Mutations in a minibinder designed against a Bet v I/major latex protein

The target is a Bet v I/major latex protein domain-containing protein from the plant order Caryophyllales, and the sequence used may represent a single domain. The site lies along its N-terminal β-strand, beside a loop and helix from the C-terminal part of the chain. All structures and binding effects described here are computed predictions rather than experimental measurements.

Target sequence: MAGLKRKLEGEIEIRVAGGDAFHELFQEKPHDIANIHPEFVQGCDLHHGSFGKPGSKICWNYTLDGKVQKGKQVLDVVDEKNKIIKFRMLEGDLMEDYNTFVITYQVIPKGEELSLVTWTFEYEKKHPGVPEPSSLMDELLKLAKEIDDHHHRQDK

Starting binder, 92 residues: MEEELRKLAEKWAREGNLEEFLEELEELAKDPDLEEISIKLDSEGKAKSVILVFLDEDGEEVPVIINADGSIPKEDVERFKRFLEEWLERRR

Modelled complex:
Amino acid sequence: MAGLKRKLEGEIEIRVAGGDAFHELFQEKPHDIANIHPEFVQGCDLHHGSFGKPGSKICWNYTLDGKVQKGKQVLDVVDEKNKIIKFRMLEGDLMEDYNTFVITYQVIPKGEELSLVTWTFEYEKKHPGVPEPSSLMDELLKLAKEIDDHHHRQDK
Amino acid sequence: MEEELRKLAEKWAREGNLEEFLEELEELAKDPDLEEISIKLDSEGKAKSVILVFLDEDGEEVPVIINADGSIPKEDVERFKRFLEEWLERRR
């Protein structure tokens, strides 16, 4: 029971240029995310390697459910062709409740005007009483929307 | 177990309590062991489906999709029944 794999998937449609900006932020300039959605993300620090490269390690400072938290992750996969990044959580507040936690996004073109941003969590709870990580999913989907809105306010 | 799964799916559809549904699924699926539970959200962040994944003796995935309206696709039910029959046979 404690070793049962869990998956949570969410998605949101945004404009194509917003999806491109989303991937660029995570790959090349994740520190700028705090300027876009500061209520959720306060910052990040590169702890090892280079931004956007497999094997790099980054620590995020964020707020979830009114609580300031930290999370250290390693980038296991960076797929430029398919616009996928897979983040494996190593340490932080989240890992107090989970044995494993992997976060993957993909930006998928949906014609010429829209892209679909998907977030997928793959996790294992430490015990059955741990709630599903739906509040984190909600904030990550909102982040994609905020990046899209921010990009289009700046695109003048 | 198939009938019990249908009852749980109907309860989830009626009551909308995802966490209770997941707890009941985990209890129901202790034997055979459930490999994975996957939750798919709709555009508003509500669970639209839950997918149970078992592994057969060859290591192939046996998925069962449970929709939030309580329905389970017919081919998933038939595949799950065959999986359960094979699993019970091995325990004898």

In the starting model, the binder's first strand, Glu35 to Leu41, pairs with the target strand through backbone hydrogen bonds to Lys5, Lys7 and Glu9. The binder's second helix lies alongside. Each trial mutates the template, meaning the best design so far, and only a predicted gain replaces it.

Trial 1 makes p.Lys30Asn in a binder loop, where the lysine rests against target Met1. Predicted binding is essentially unchanged. Asn30 only grazes Met1, which suggests that this contact with the end of the target chain contributes little.

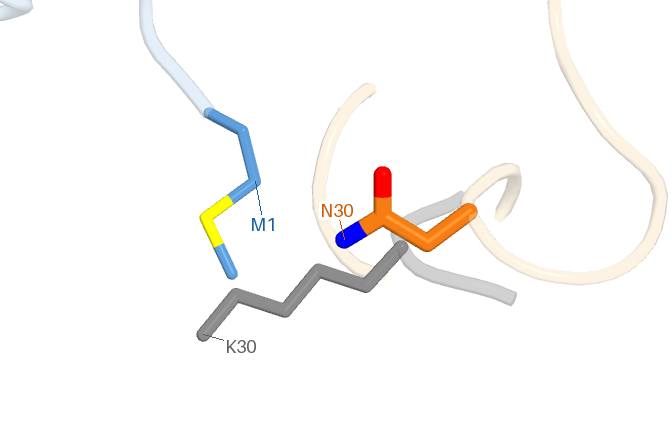
Binder p.Lys30Asn near target Met1, with the old side chain in gray, the new one in orange and the target in blue. Each close-up shows one of several predicted models, with close polar atoms joined by dashes; the text counts only contacts that most of the models share.

Trial 2 introduces p.Ser38Thr in the pairing strand, where the serine contacts target Lys7. The predicted effect is neutral. Thr38 touches both Lys7 and Glu9 of the target, but neither the added contact nor threonine's preference for strands brings an evident benefit.

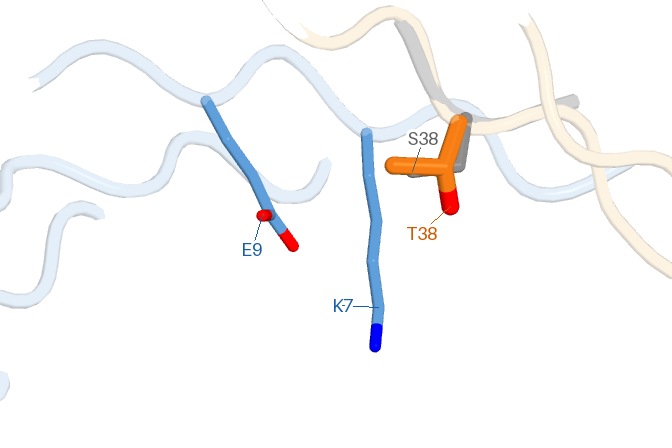
Binder p.Ser38Thr with target Lys7 and Glu9.

Trial 3 combines p.Lys30Arg, beside target Met1, with p.Ile39Gln. Ile39 forms backbone hydrogen bonds with target Lys7 and Glu9 and sits against Leu8 and Glu132. The result is a large predicted loss, and the complex cannot be modelled reliably. Placing a polar amide against Leu8 is the likelier cause, although the two mutations are not separated.

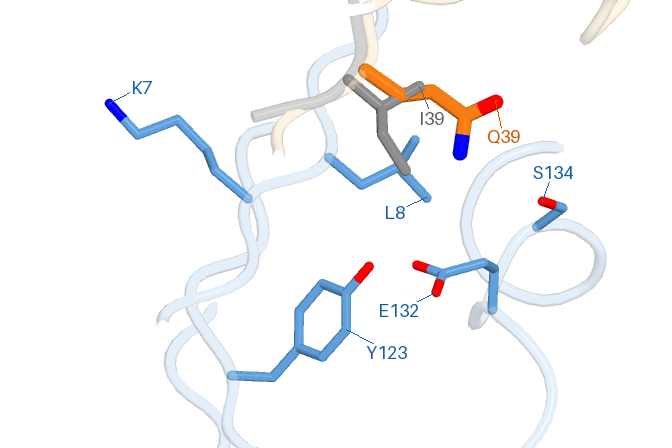
Binder p.Ile39Gln with target Lys7, Leu8, Tyr123, Glu132 and Ser134.

Trial 4 pairs p.Glu26Gly with p.Ile37Phe. Glu26, in the second helix, touches target Leu4 and forms a salt bridge with Arg6. Ile37 lies against the same residues while its backbone bonds to target Lys5 and Lys7. The pair is predicted to impair binding severely, leaving no dependable binding mode. Glycine cannot make the salt bridge and may weaken the helix, while phenylalanine may crowd the space that isoleucine fills.

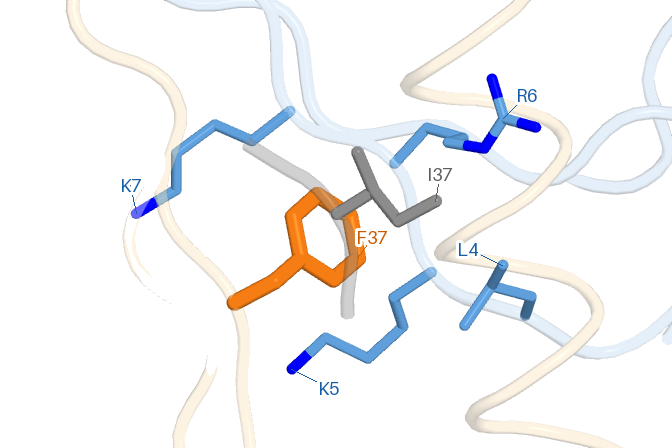
Binder p.Ile37Phe, overlaid on the template's pose, with target Leu4, Lys5, Arg6 and Lys7.

In trial 5, p.Glu26Arg replaces the salt-bridge partner of target Arg6, and p.Ser38Phe replaces the serine beside target Lys7. A large predicted loss follows, and the binder's placement becomes uncertain. Repulsion between the new arginine and Arg6 is plausible, but the phenyl ring may also contribute.

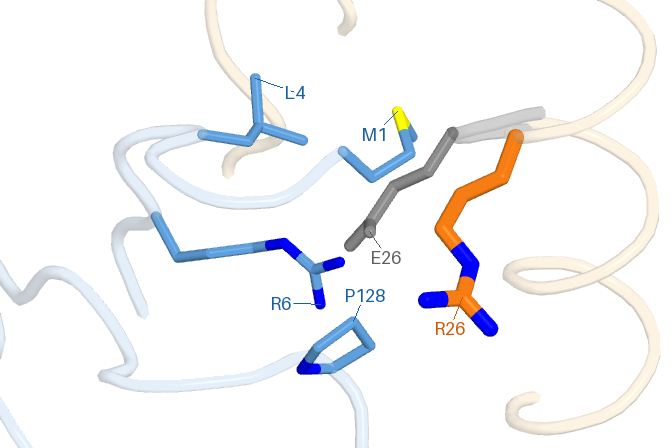
Binder p.Glu26Arg with target Met1, Leu4, Arg6 and Pro128.

Trial 6 applies p.Ile37Phe and p.Ser38Phe to strand neighbours, the first touching target Leu4 and Arg6 and the second Lys7. Predicted binding falls sharply, with no reliable interface to inspect. Binder Glu26 is intact here, so the two rings suffice for a loss, perhaps because their bulk obstructs strand pairing.

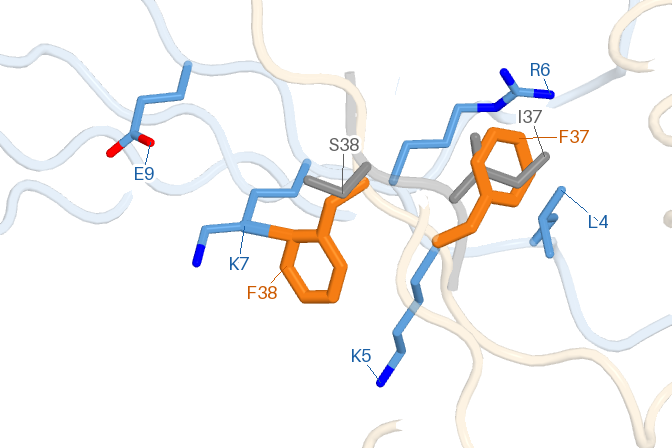
Binder p.Ile37Phe and p.Ser38Phe with target Leu4, Lys5, Arg6, Lys7 and Glu9.

Trial 7 tests p.Ser38Lys alone, at the contact with target Lys7. It is predicted to impair binding greatly, and no convincing complex emerges. Since threonine is tolerated, the likely difficulty is a long, positively charged side chain next to Lys7, even with target Glu9 nearby.

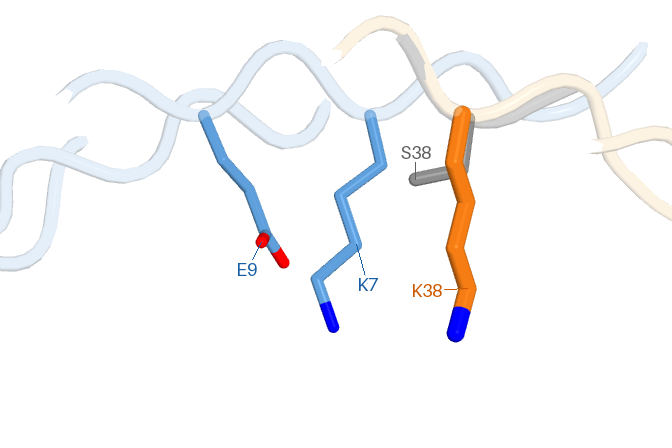
Binder p.Ser38Lys with target Lys7 and Glu9.

Trial 8 joins p.Glu19Trp to p.Leu34Tyr. Glu19, in the second helix, lightly brushes target Pro131, and Leu34, in the loop before the strand, leans on target Leu4. The predicted loss is large. With the binding geometry unresolved, contacts offer no explanation, though either aromatic group could be too bulky.

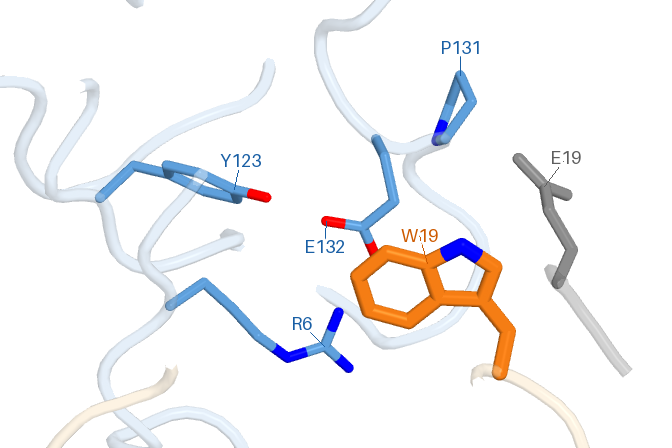
Binder p.Glu19Trp, overlaid on the template's pose, with target Arg6, Tyr123, Pro131 and Glu132.

Trial 9 makes p.Ser38Tyr, beside target Lys7, and p.Leu41Lys. Leu41 contacts target Leu8 and Glu9 and bonds to the Glu9 backbone. Together the mutations give a large predicted loss and no trustworthy arrangement of the chains. Lysine may be a poor substitute for a hydrophobic group next to Leu8, but the tyrosine's share is unknown.

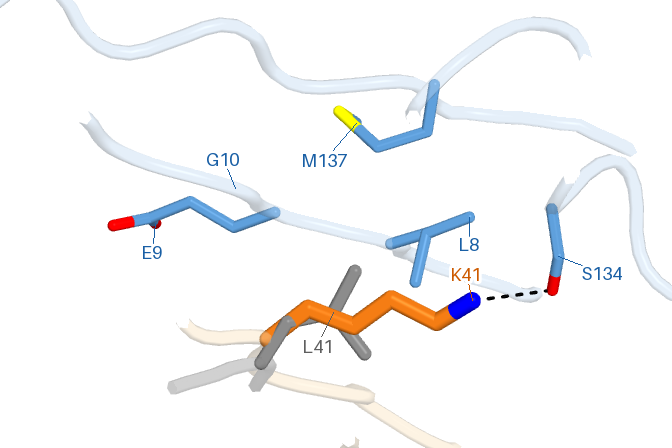
Binder p.Leu41Lys with target Leu8, Glu9, Gly10, Ser134 and Met137.

Trial 10 combines p.Ala29Leu with p.Glu36Gln. Ala29, in the second helix, has no persistent target contact, whereas Glu36 lies against target Lys5 and Lys7. The pair is predicted to improve binding, and both mutations enter the template. Leu29 also stays off the target, and Gln36 keeps only the Lys5 contact in this model, so contacts do not explain the gain. Leucine might improve the binder's internal packing, but neither mutation can be credited alone.

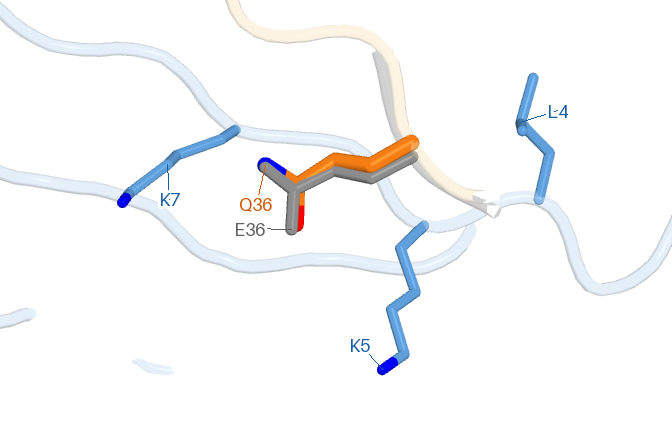
Binder p.Glu36Gln with target Leu4, Lys5 and Lys7.

Trial 11 introduces p.Glu26Arg at the salt bridge to target Arg6 and p.Leu41Tyr at the contact with target Leu8 and Glu9. The outcome is a large predicted loss, without a well-defined complex. Both variants carrying Arg26 fare poorly, consistent with repulsion from Arg6, so this result says little about tyrosine itself.

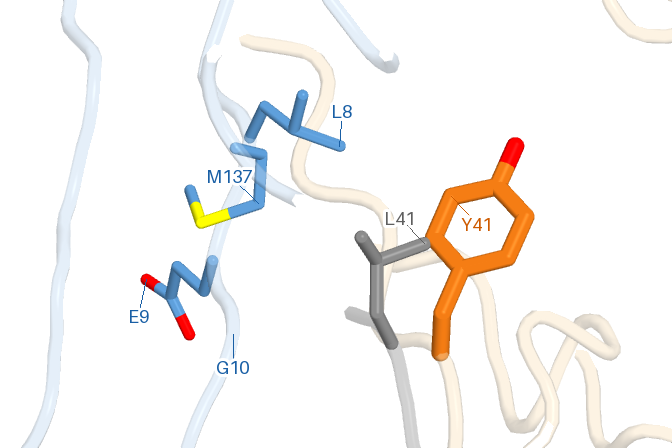
Binder p.Leu41Tyr, overlaid on the template's pose, with target Leu8, Glu9, Gly10 and Met137.

Trial 12 pairs p.Glu27Lys, at a helix position without lasting target contact, with p.Leu41Trp, again replacing the leucine against target Leu8 and Glu9. This yields a predicted gain, and both are carried forward. Trp41 retains the Leu8 contact and the backbone bond to Glu9, reaches Ser134 and Met137 on the target helix, and forms a hydrogen bond with Asp138. Elsewhere, binder Glu19 settles against target Pro131 and Glu132, and binder Ser43 meets target Ile12. Lys27 remains off the interface. The indole, with its broad face and NH donor, probably helps by spanning the target's strand and helix, although a contribution from Lys27 cannot be excluded.

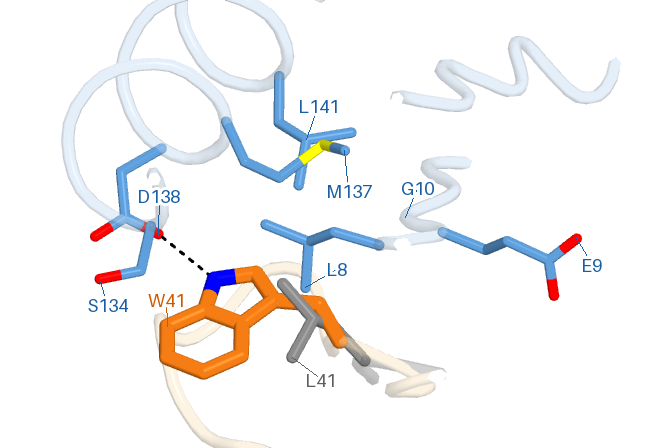
Binder p.Leu41Trp with target Leu8, Glu9, Ser134, Met137, Asp138 and Leu141.

Trial 13 makes p.Lys30Phe and p.Ser38Gln. In this template Lys30 only skims target Met1, and Ser38 still touches target Lys7. Predicted binding stays about level, so neither is kept. Phe30 has no stable target contact, Gln38 stays against Lys7, and binder Gln36 gains target Arg6. Binder Leu34 loses target Leu4, and binder Glu35 loses its contact and backbone bond with target Lys5, suggesting that this end of the interface has some latitude.

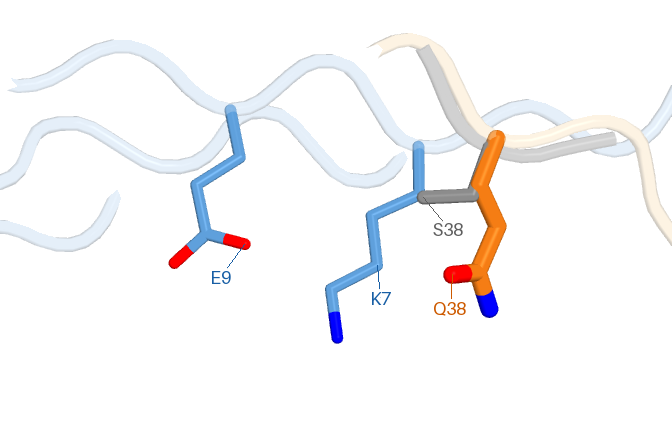
Binder p.Ser38Gln with target Lys7 and Glu9.

Trial 14 reverses a charge with p.Lys30Glu, at the marginal contact with target Met1. No appreciable change in binding is predicted. Glu30 does not engage the target consistently, which fits a peripheral position where side-chain identity matters little.

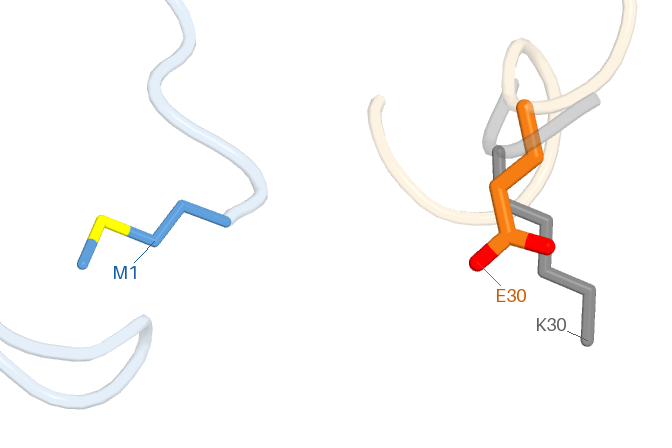
Binder p.Lys30Glu with target Met1.

Trial 15 alters the second helix with p.Glu19Lys and p.Leu22Val. Glu19 touches target Pro131 and Glu132 and hydrogen-bonds to the Glu132 backbone, despite their like charges. Leu22 also rests on Glu132. The mutations are predicted to impair binding heavily, and the binder cannot be placed with confidence. Any benefit of an opposite charge near Glu132 may be outweighed by loss of the hydrogen bond, or by valine's shorter reach and weaker helix preference.

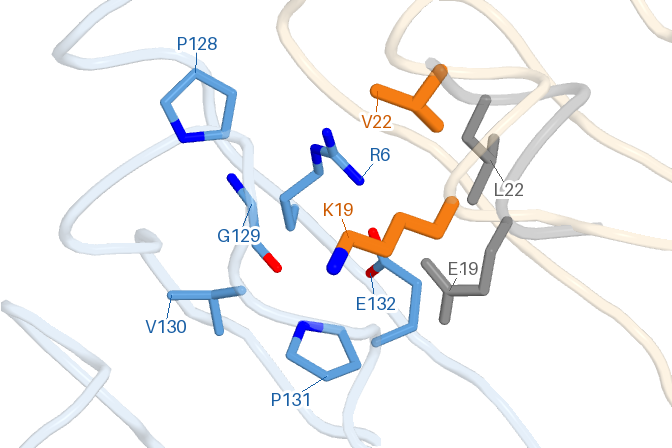
Binder p.Glu19Lys and p.Leu22Val, overlaid on the template's pose, with target Arg6 and Pro128 through Glu132.

Trial 16 tests p.Trp41Lys alone, replacing the indole that touches target Leu8, Ser134 and Met137 and bonds to Asp138. A large predicted loss results. Lys41 keeps the Leu8 contact, makes backbone bonds to target Glu9 and Glu11, hydrogen-bonds to Ser134 and forms a salt bridge with Asp138. Binder Ser43 also bonds to the Glu11 backbone. Packing against Ser134 and Met137 disappears, however, and the added polar interactions apparently cannot replace the surface covered by the ring.

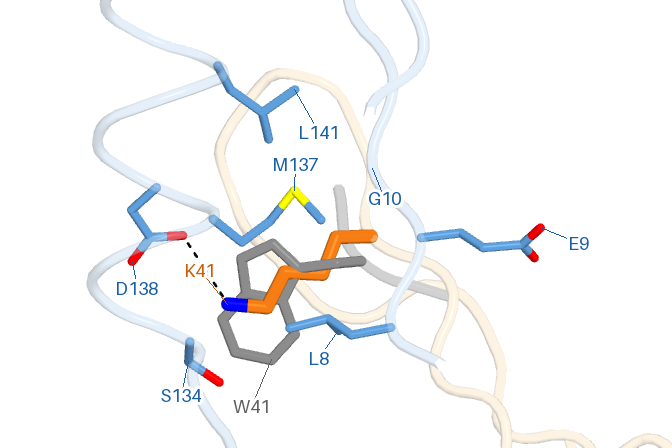
Binder p.Trp41Lys with target Leu8, Glu9, Ser134, Met137, Asp138 and Leu141.

Trial 17 combines p.Gln36Asp with p.Ile39Leu. In the current template Gln36 touches target Lys5 and Lys7, while Ile39 pairs with the target backbone and contacts Leu8 and Glu132. Predicted binding drops steeply, and no reliable complex is obtained. Both replacements favor strands less than the residues they displace, so weakened pairing is plausible, as is a poor fit of leucine's different branching.

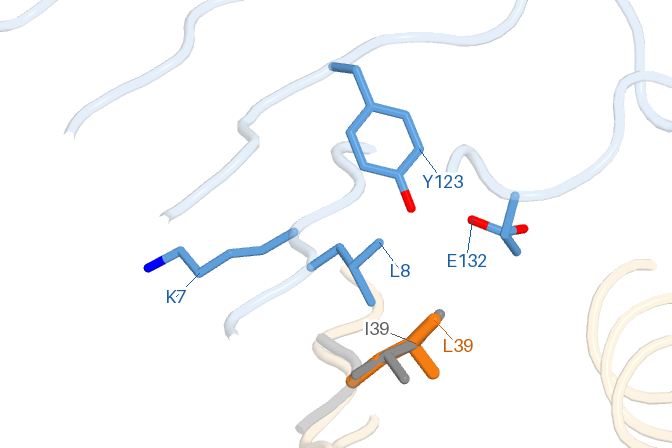
Binder p.Ile39Leu, overlaid on the template's pose, with target Lys7, Leu8, Tyr123 and Glu132.

Trial 18 makes p.Pro32Leu in the loop before the pairing strand, where proline has no sustained target contact. The mutation is predicted to improve binding and joins the template. Leu32 has no such contact either, so the effect is presumably indirect, perhaps through release of proline's constraint on the loop backbone.

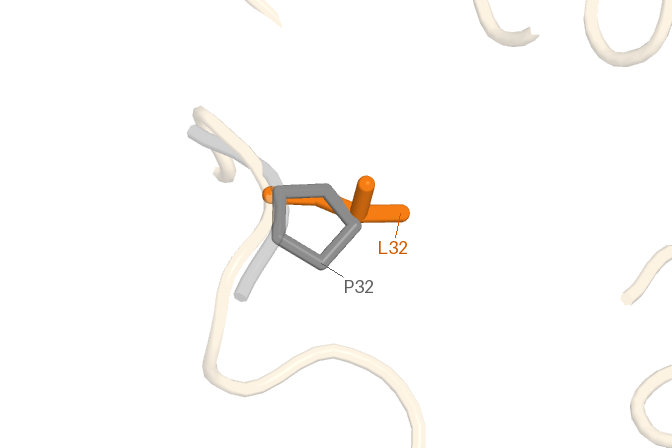
Binder p.Pro32Leu, with no target residue close enough to be drawn.

The best design is the template after trial 18, carrying p.Glu27Lys, p.Ala29Leu, p.Pro32Leu, p.Glu36Gln and p.Leu41Trp. It shows a large predicted gain over the starting binder, and its interface is modelled with confidence.

Final binder: MEEELRKLAEKWAREGNLEEFLEELEKLLKDLDLEQISIKWDSEGKAKSVILVFLDEDGEEVPVIINADGSIPKEDVERFKRFLEEWLERRR

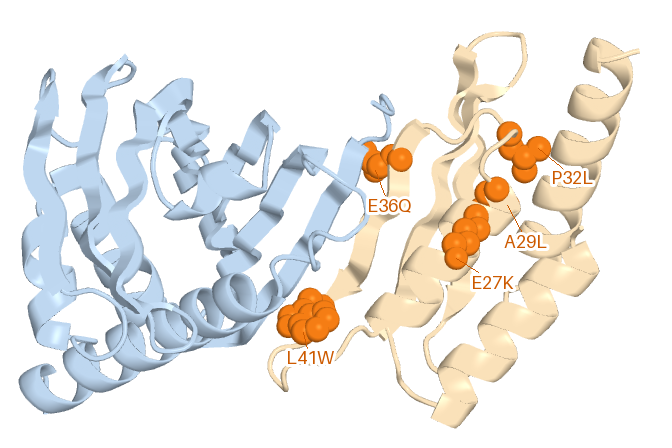
The final complex, with the target in pale blue, the binder in pale orange and the side chains that differ from the start as orange spheres.

The predictions favor a binder strand that pairs with the backbone of target Lys5, Lys7 and Glu9. They favor β-branched, hydrophobic isoleucine at binder position 37, against target Leu4 and Arg6, and at position 39, against Leu8 and Glu132. At position 41 they favor tryptophan, which extends from target Leu8 to Met137 and Asp138. The binder helix supports this strand with an acidic Glu26 facing target Arg6, and with Glu19 and Leu22 against the loop around target Glu132. In the final model, binder Glu35 and Lys40 add salt bridges to target Lys5 and Glu9, respectively.

Uncharged polar residues appear to suit binder positions 36 and 38, position 30 is permissive, and leucine is favored over proline at 32 despite lying off the interface. The clearest choices to avoid are lysine at 38 or 41, each of which alone gives a large predicted loss. The predictions also disfavor aromatic rings at 37 or 38, aspartate at 36, and the tested replacements of Glu19, Leu22, Glu26, Leu34 and Ile39, although that evidence comes only from paired mutations.